Student: The target is a RuvC-like resolvase, or possibly one domain of it: MVRVIGIDSSLTGTGLVRVDWKDTGWTAKTHLTTTKPKDGSHAYTSYRIKTIMAPIVAELEMLPSLIVLEAPALAKVGGHNHDRSWLWGKIFDACMDRRIPIITPTPNQRAQYATGAGNAGKDVVLAASIRRWPQVDIVDNNIADAMVLAAIGCRVLGHPIDSVTSDHYISKSGKSKGNWIERMAA

The starting minibinder is: MSEENKERVERIIAQIKIIERLYEDFIRDSKKTKSKERKKDLLDHFLYLFNMYTLFIEDDLKAILKS

Backbone model:
Amino acid sequence: MVRVIGIDSSLTGTGLVRVDWKDTGWTAKTHLTTTKPKDGSHAYTSYRIKTIMAPIVAELEMLPSLIVLEAPALAKVGGHNHDRSWLWGKIFDACMDRRIPIITPTPNQRAQYATGAGNAGKDVVLAASIRRWPQVDIVDNNIADAMVLAAIGCRVLGHPIDSVTSDHYISKSGKSKGNWIERMAA
Amino acid sequence: MSEENKERVERIIAQIKIIERLYEDFIRDSKKTKSKERKKDLLDHFLYLFNMYTLFIEDDLKAILKS
Repeated sequence: MVRVIGIDSSLTGTGLVRVDWKDTGWTAKTHLTTTKPKDGSHAYTSYRIKTIMAPIVAELEMLPSLIVLEAPALAKVGGHNHDRSWLWGKIFDACMDRRIPIITPTPNQRAQYATGAGNAGKDVVLAASIRRWPQVDIVDNNIADAMVLAAIGCRVLGHPIDSVTSDHYISKSGKSKGNWIERMAA
Repeated sequence: MSEENKERVERIIAQIKIIERLYEDFIRDSKKTKSKERKKDLLDHFLYLFNMYTLFIEDDLKAILKS
């Protein structure tokens, strides 16, 4: 059995999708973890991160074949980027500590895989994901993004769970130019 | 054999199959291009995953030996 986990991390909504691939078929399970801000304290942020990490660690302890964690966006400075980096680092280190293989697609790669357009918005990605995997309970954008990440990982390992054409993972410009599935790493 | 060790052996077998597929993909795709830059990108991708999976396999083998 090959097991791939896609993770779309954020403090307010972290999506996790586990795909189990067996013989000629696959199944998917989803998990959404939500937290809300309270007082802006570092201690409460740590509590939120621990809440998000618990179901992720439970999945990592099953020793999946591959983790697919969306890379941080190339965002401008500002906002709560520290807290996002903190959560992202906790997930990445949890994988590395367990020596679980990990790849980190960019937001543009995830959007391109889902829709064919790297600049597609969240609603377009959600709609494409629901249409493509109607058997998966894709309840919101967080699960949609995690589902796309899991699908990317399955294709990297040679077990695609969709029939997207190569224009969904061949970029014509930018740092990702060419077939970025063939170059996926962390 | 314990149930834990059966699971470790099954993971090792699955990961060896993953490595074999990644190697075949690397060889096929590397032959399709004359670009030295693209050949290096393909190699770096393969080596990253190869090294991660071989470390994973080594950990499982060590655990079996100690059980």

Every structure and binding change here is a computed prediction, not a measurement.

If the binder acquires I18→M, which way does binding move?

Tutor: Downward, the predictions say. I18, in the binder's first helix, rests against the target's V2 and L157. The mutant has no reliably predicted placement, so its contacts are unknown, but flexible methionine may fit that greasy patch less well than branched isoleucine. The starting design remains our baseline.

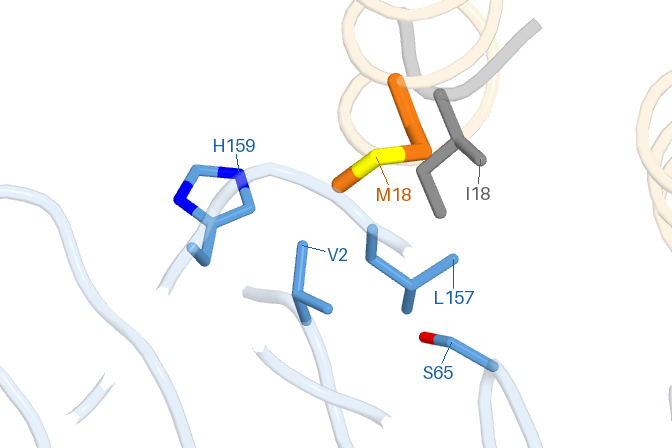
I18→M near target V2, S65, L157 and H159, with the old side chain gray, the new one orange and the target blue. The close-ups each come from a single predicted structure, whose polar contacts are dashed; the text follows the consensus of the predictions, so the two can differ.

Student: Would Y48→F help or hurt the interaction?

Tutor: Hurt, as modelled. Y48, in the second helix, hydrogen-bonds to the backbone of target I102 and lies against I102, A185 and A186. The mutant's position is uncertain, but phenylalanine lacks the hydroxyl, so losing that bond is a plausible cause.

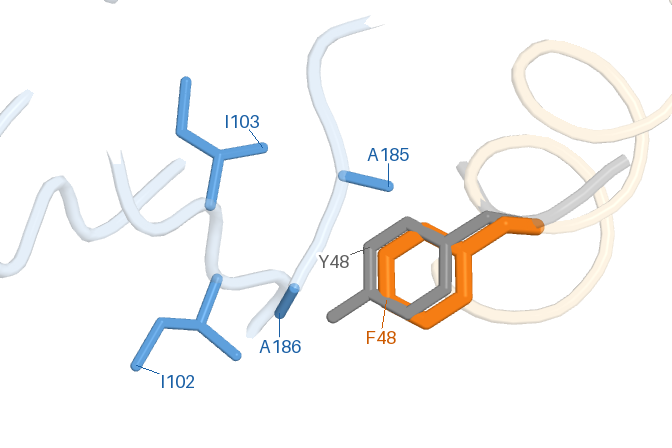
Y48→F laid onto the earlier pose, near target I102, I103, A185 and A186.

Student: What's the verdict on D59→E?

Tutor: Unfavorable: weaker predicted binding. D59, late in the second helix, forms a salt bridge with target R99. Glutamate keeps the charge, yet no dependable complex emerges. Perhaps its extra length spoils the geometry.

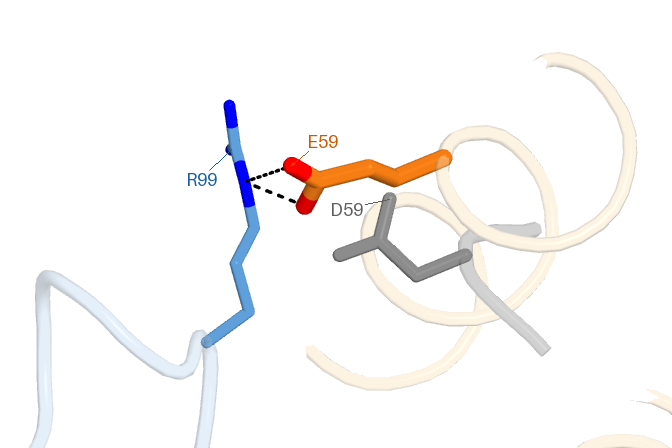
D59→E beside target R99.

Student: Is the Y53→E mutant worse than the baseline?

Tutor: Yes, it's predicted to be worse. Y53, in the second helix, hydrogen-bonds to the target's S65 backbone and covers P101 and L157. The new arrangement is unresolved, though a charge is probably a poor replacement for a ring against those nonpolar residues.

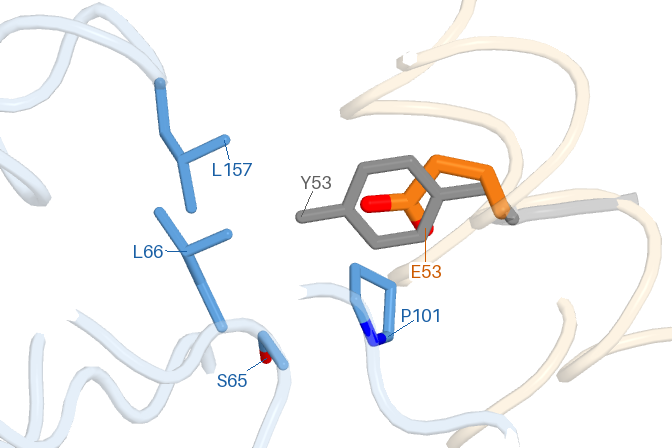
Y53→E laid onto the earlier pose, near target S65, L66, P101 and L157.

Student: Which direction does binding take with L22→I?

Tutor: Downward, most likely. L22, in the first helix, only grazes target V156, and the mutant cannot be placed with confidence. So faint a contact doesn't explain the drop.

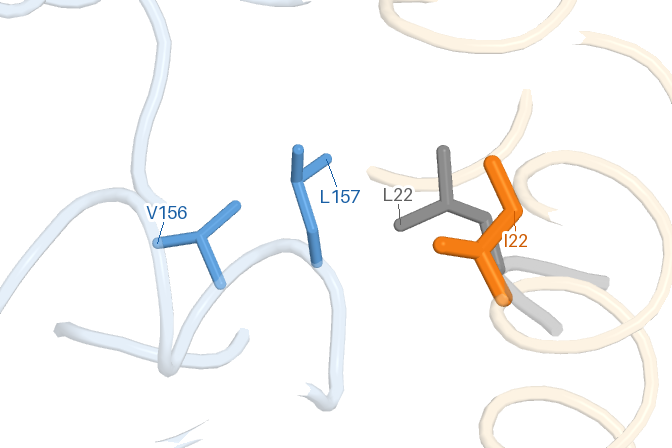
L22→I near target V156 and L157.

Student: Does F56→R help or hurt?

Tutor: It helps greatly in the prediction, and becomes the baseline. F56, in the second helix, lies against target L63 and P101. Arginine keeps both contacts, reaches R99 and hydrogen-bonds to the backbone of L63 and P64. Exposed loop carbonyls suit its hydrogen-bond donors, which likely outweighs two lost contacts: binder Y53 with target L157, and binder L55 with R99.

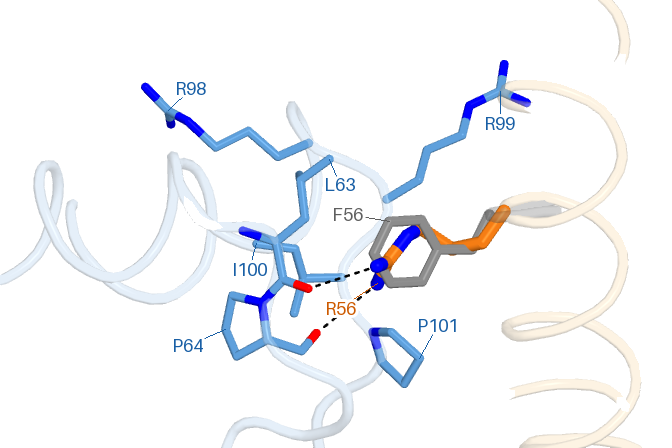
F56→R near target L63, P64, R99 and P101.

Student: How does D29→I come out?

Tutor: Indifferent: no real computed change. D29, in the first helix, sits near the like charge of target E182. Isoleucine replaces that pairing with a simple touch, so the repulsion apparently costs little. We keep D29.

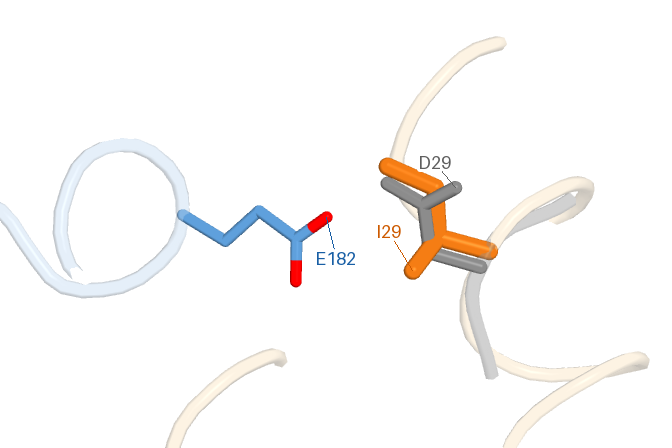
D29→I beside target E182.

Student: Is L55→W worse than the baseline?

Tutor: No, they're predicted to be comparable. L55, in the second helix, now just brushes target R99. Tryptophan settles against both M96 and R99, but the added surface brings no evident benefit, so leucine stays.

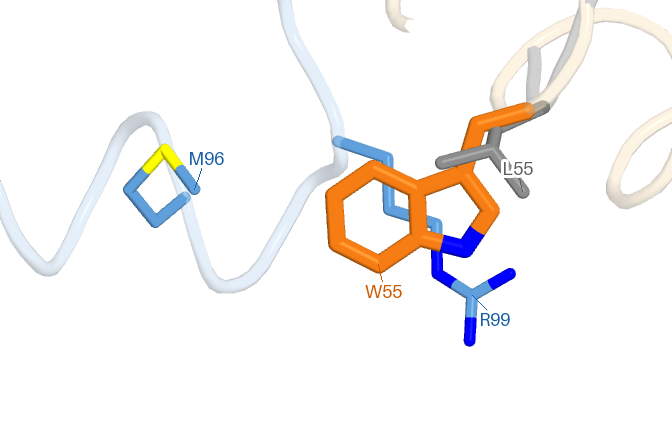
L55→W near target M96 and R99.

Student: Suppose the baseline acquires D41→N. Where does binding go?

Tutor: Upward, by the prediction, so we carry it forward. Both side chains lean on target R183 from the second helix, while binder D59 loses some contact with target R99. The contacts don't explain the gain, though shedding a negative charge in the vicinity of target E182 might contribute.

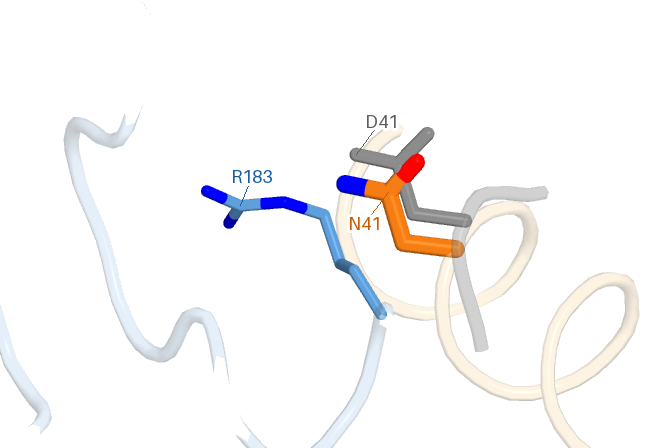
D41→N beside target R183.

Student: Would L42→K help or hurt?

Tutor: Hurt, and badly, as modelled. L42, in the second helix, presses against target E182. Lysine forms a salt bridge with it, but the existing bridge from binder R38 disappears. Leucine may provide a snug fit that holds E182 in position for R38, so the new ion pair is no net gain.

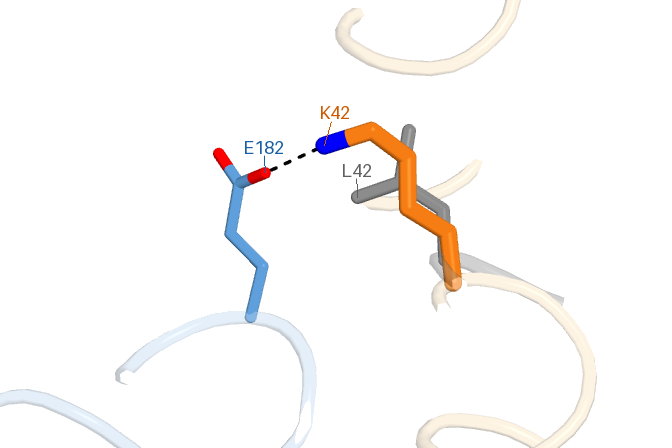
L42→K beside target E182.

Student: What's the verdict on D25→Q?

Tutor: Favorable: stronger predicted binding, and it joins the baseline. D25, in the first helix, has no consistent target contact, and glutamine only skims V156 and G158. However, binder R21 now touches and hydrogen-bonds to target H159, and R56's bond to the L63 backbone firms up. The benefit may be indirect, with the loss of a neighboring negative charge freeing R21.

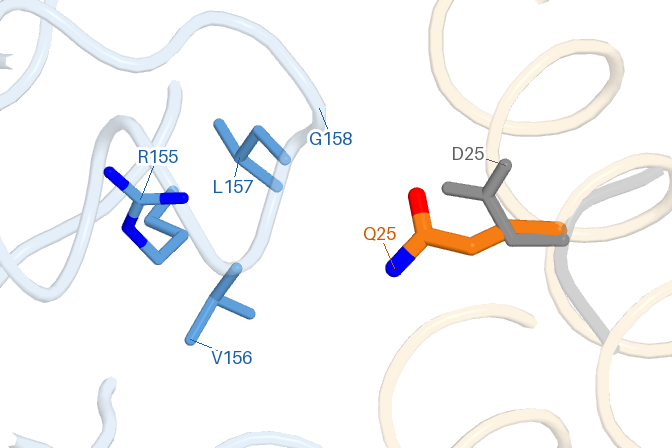
D25→Q near target R155, V156, L157 and G158.

Student: Does L55→E bind worse than the baseline?

Tutor: No, the predictions are about level. Like leucine, glutamate hardly reaches target R99, and no salt bridge forms. Elsewhere, gains and losses seem to cancel: binder R21, for instance, meets target W21 but loses its bond to the G158 backbone. L55 stays.

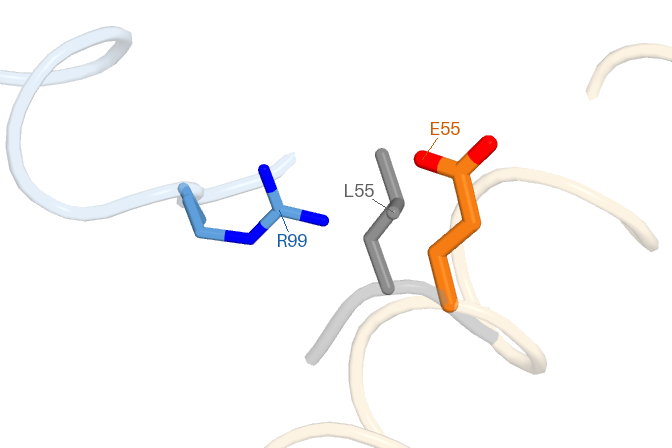
L55→E near target R99.

Student: Which way does R56→Q move binding?

Tutor: Downward, most likely. Arginine's hydrogen bonds to the target's L63 and P64 backbone give way to glancing contacts with those residues and R98 through P101. Glutamine can donate hydrogen bonds too, but is probably too short to make these.

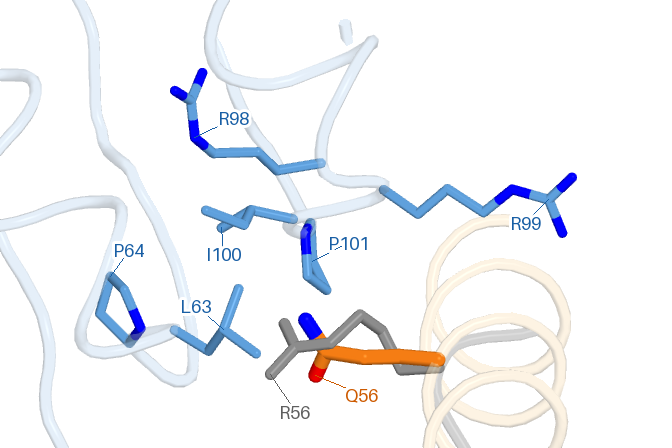
R56→Q near target L63, P64 and R98 through P101.

Student: And does R56→H help or hurt?

Tutor: It hurts severely in the prediction. Histidine makes neither backbone bond and only brushes target L63, R98 and R99. Binder R21 also loses its bond to target G158. With phenylalanine and glutamine trailing too, this position seems to need arginine's reach and donors together.

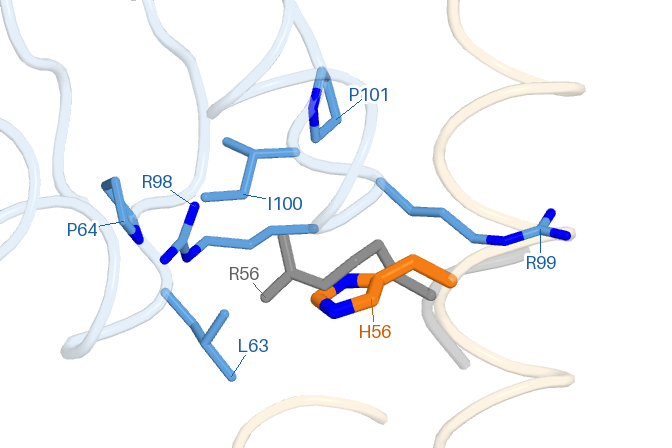
R56→H near target L63, P64, R98 and R99.

Student: What about the verdict on L42→N?

Tutor: Unfavorable: much weaker predicted binding. Asparagine scarcely meets target E182, and although binder D29 now touches that residue, R38 again loses its salt bridge. Two different polar replacements share that loss, which suggests leucine's nonpolar bulk supports the pairing.

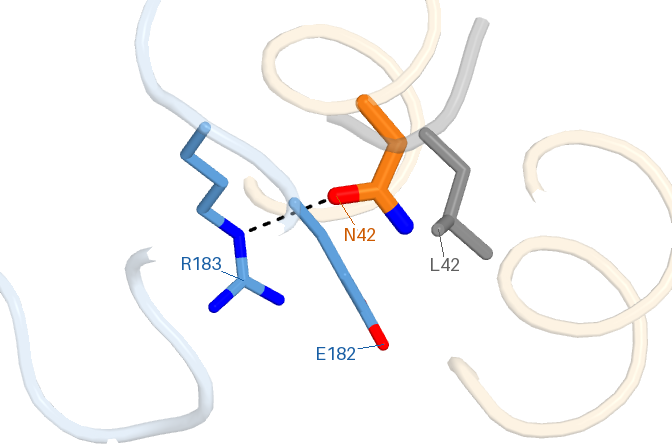
L42→N near target E182 and R183.

Student: Is the L49→R mutant worse than the baseline?

Tutor: Yes, far worse, as computed. L49, in the second helix, lightly touches target L66 and V156. Arginine hydrogen-bonds to the target's M184 backbone, and new contacts appear along the first helix. But binder Y48 loses its bond to I102, while N41 and H45 lose contact with target R183 and M184, respectively. A long, charged side chain in this nonpolar spot probably shifts the binder.

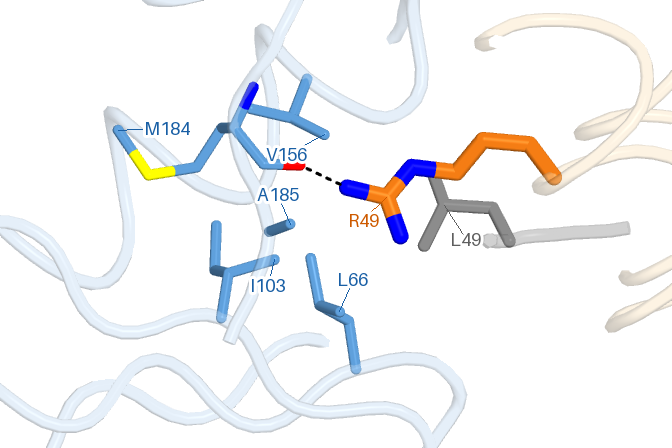
L49→R near target L66, I103, V156, M184 and A185.

Student: Which design comes out best overall?

Tutor: The one carrying D25→Q/D41→N/F56→R, with a confidently modelled interface and far better predicted binding than the start: MSEENKERVERIIAQIKIIERLYEQFIRDSKKTKSKERKKNLLDHFLYLFNMYTLRIEDDLKAILKS

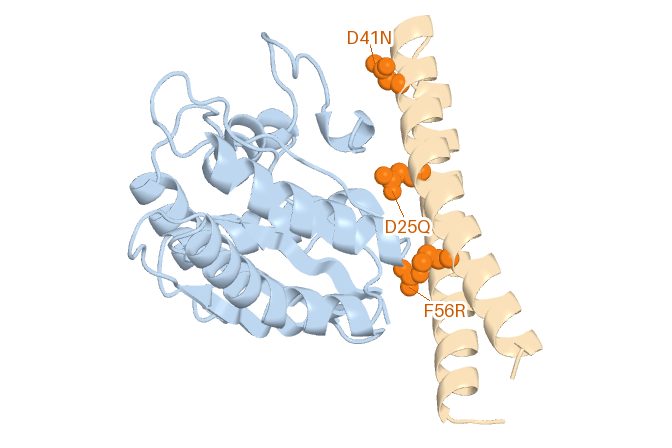
The final complex, with the target pale blue, the binder pale orange and the side chains at D25→Q/D41→N/F56→R as orange spheres.

Student: So what does this target want from a binder?

Tutor: The predictions favor side chains that hydrogen-bond to its exposed backbone: binder R56 to L63 and P64, Y53 to S65, Y48 to I102, H45 to M184, and R21 to G158. Around these, they favor nonpolar I18 against target V2, L42 against E182 and L49 near L66 and V156, along with salt bridges from binder R38 to E182 and D59 to R99. Neutral amides do better than aspartate at binder positions 25 and 41, while 29 and 55 tolerate the substitutions tried.

They disfavor polar replacements at 42 and 49, shorter side chains at 56, and giving up either tyrosine. Even conservative substitutions at 18, 22 and 59 lower predicted binding in the starting design. Above all, avoid gaining one attractive contact at the expense of those already holding the interface together.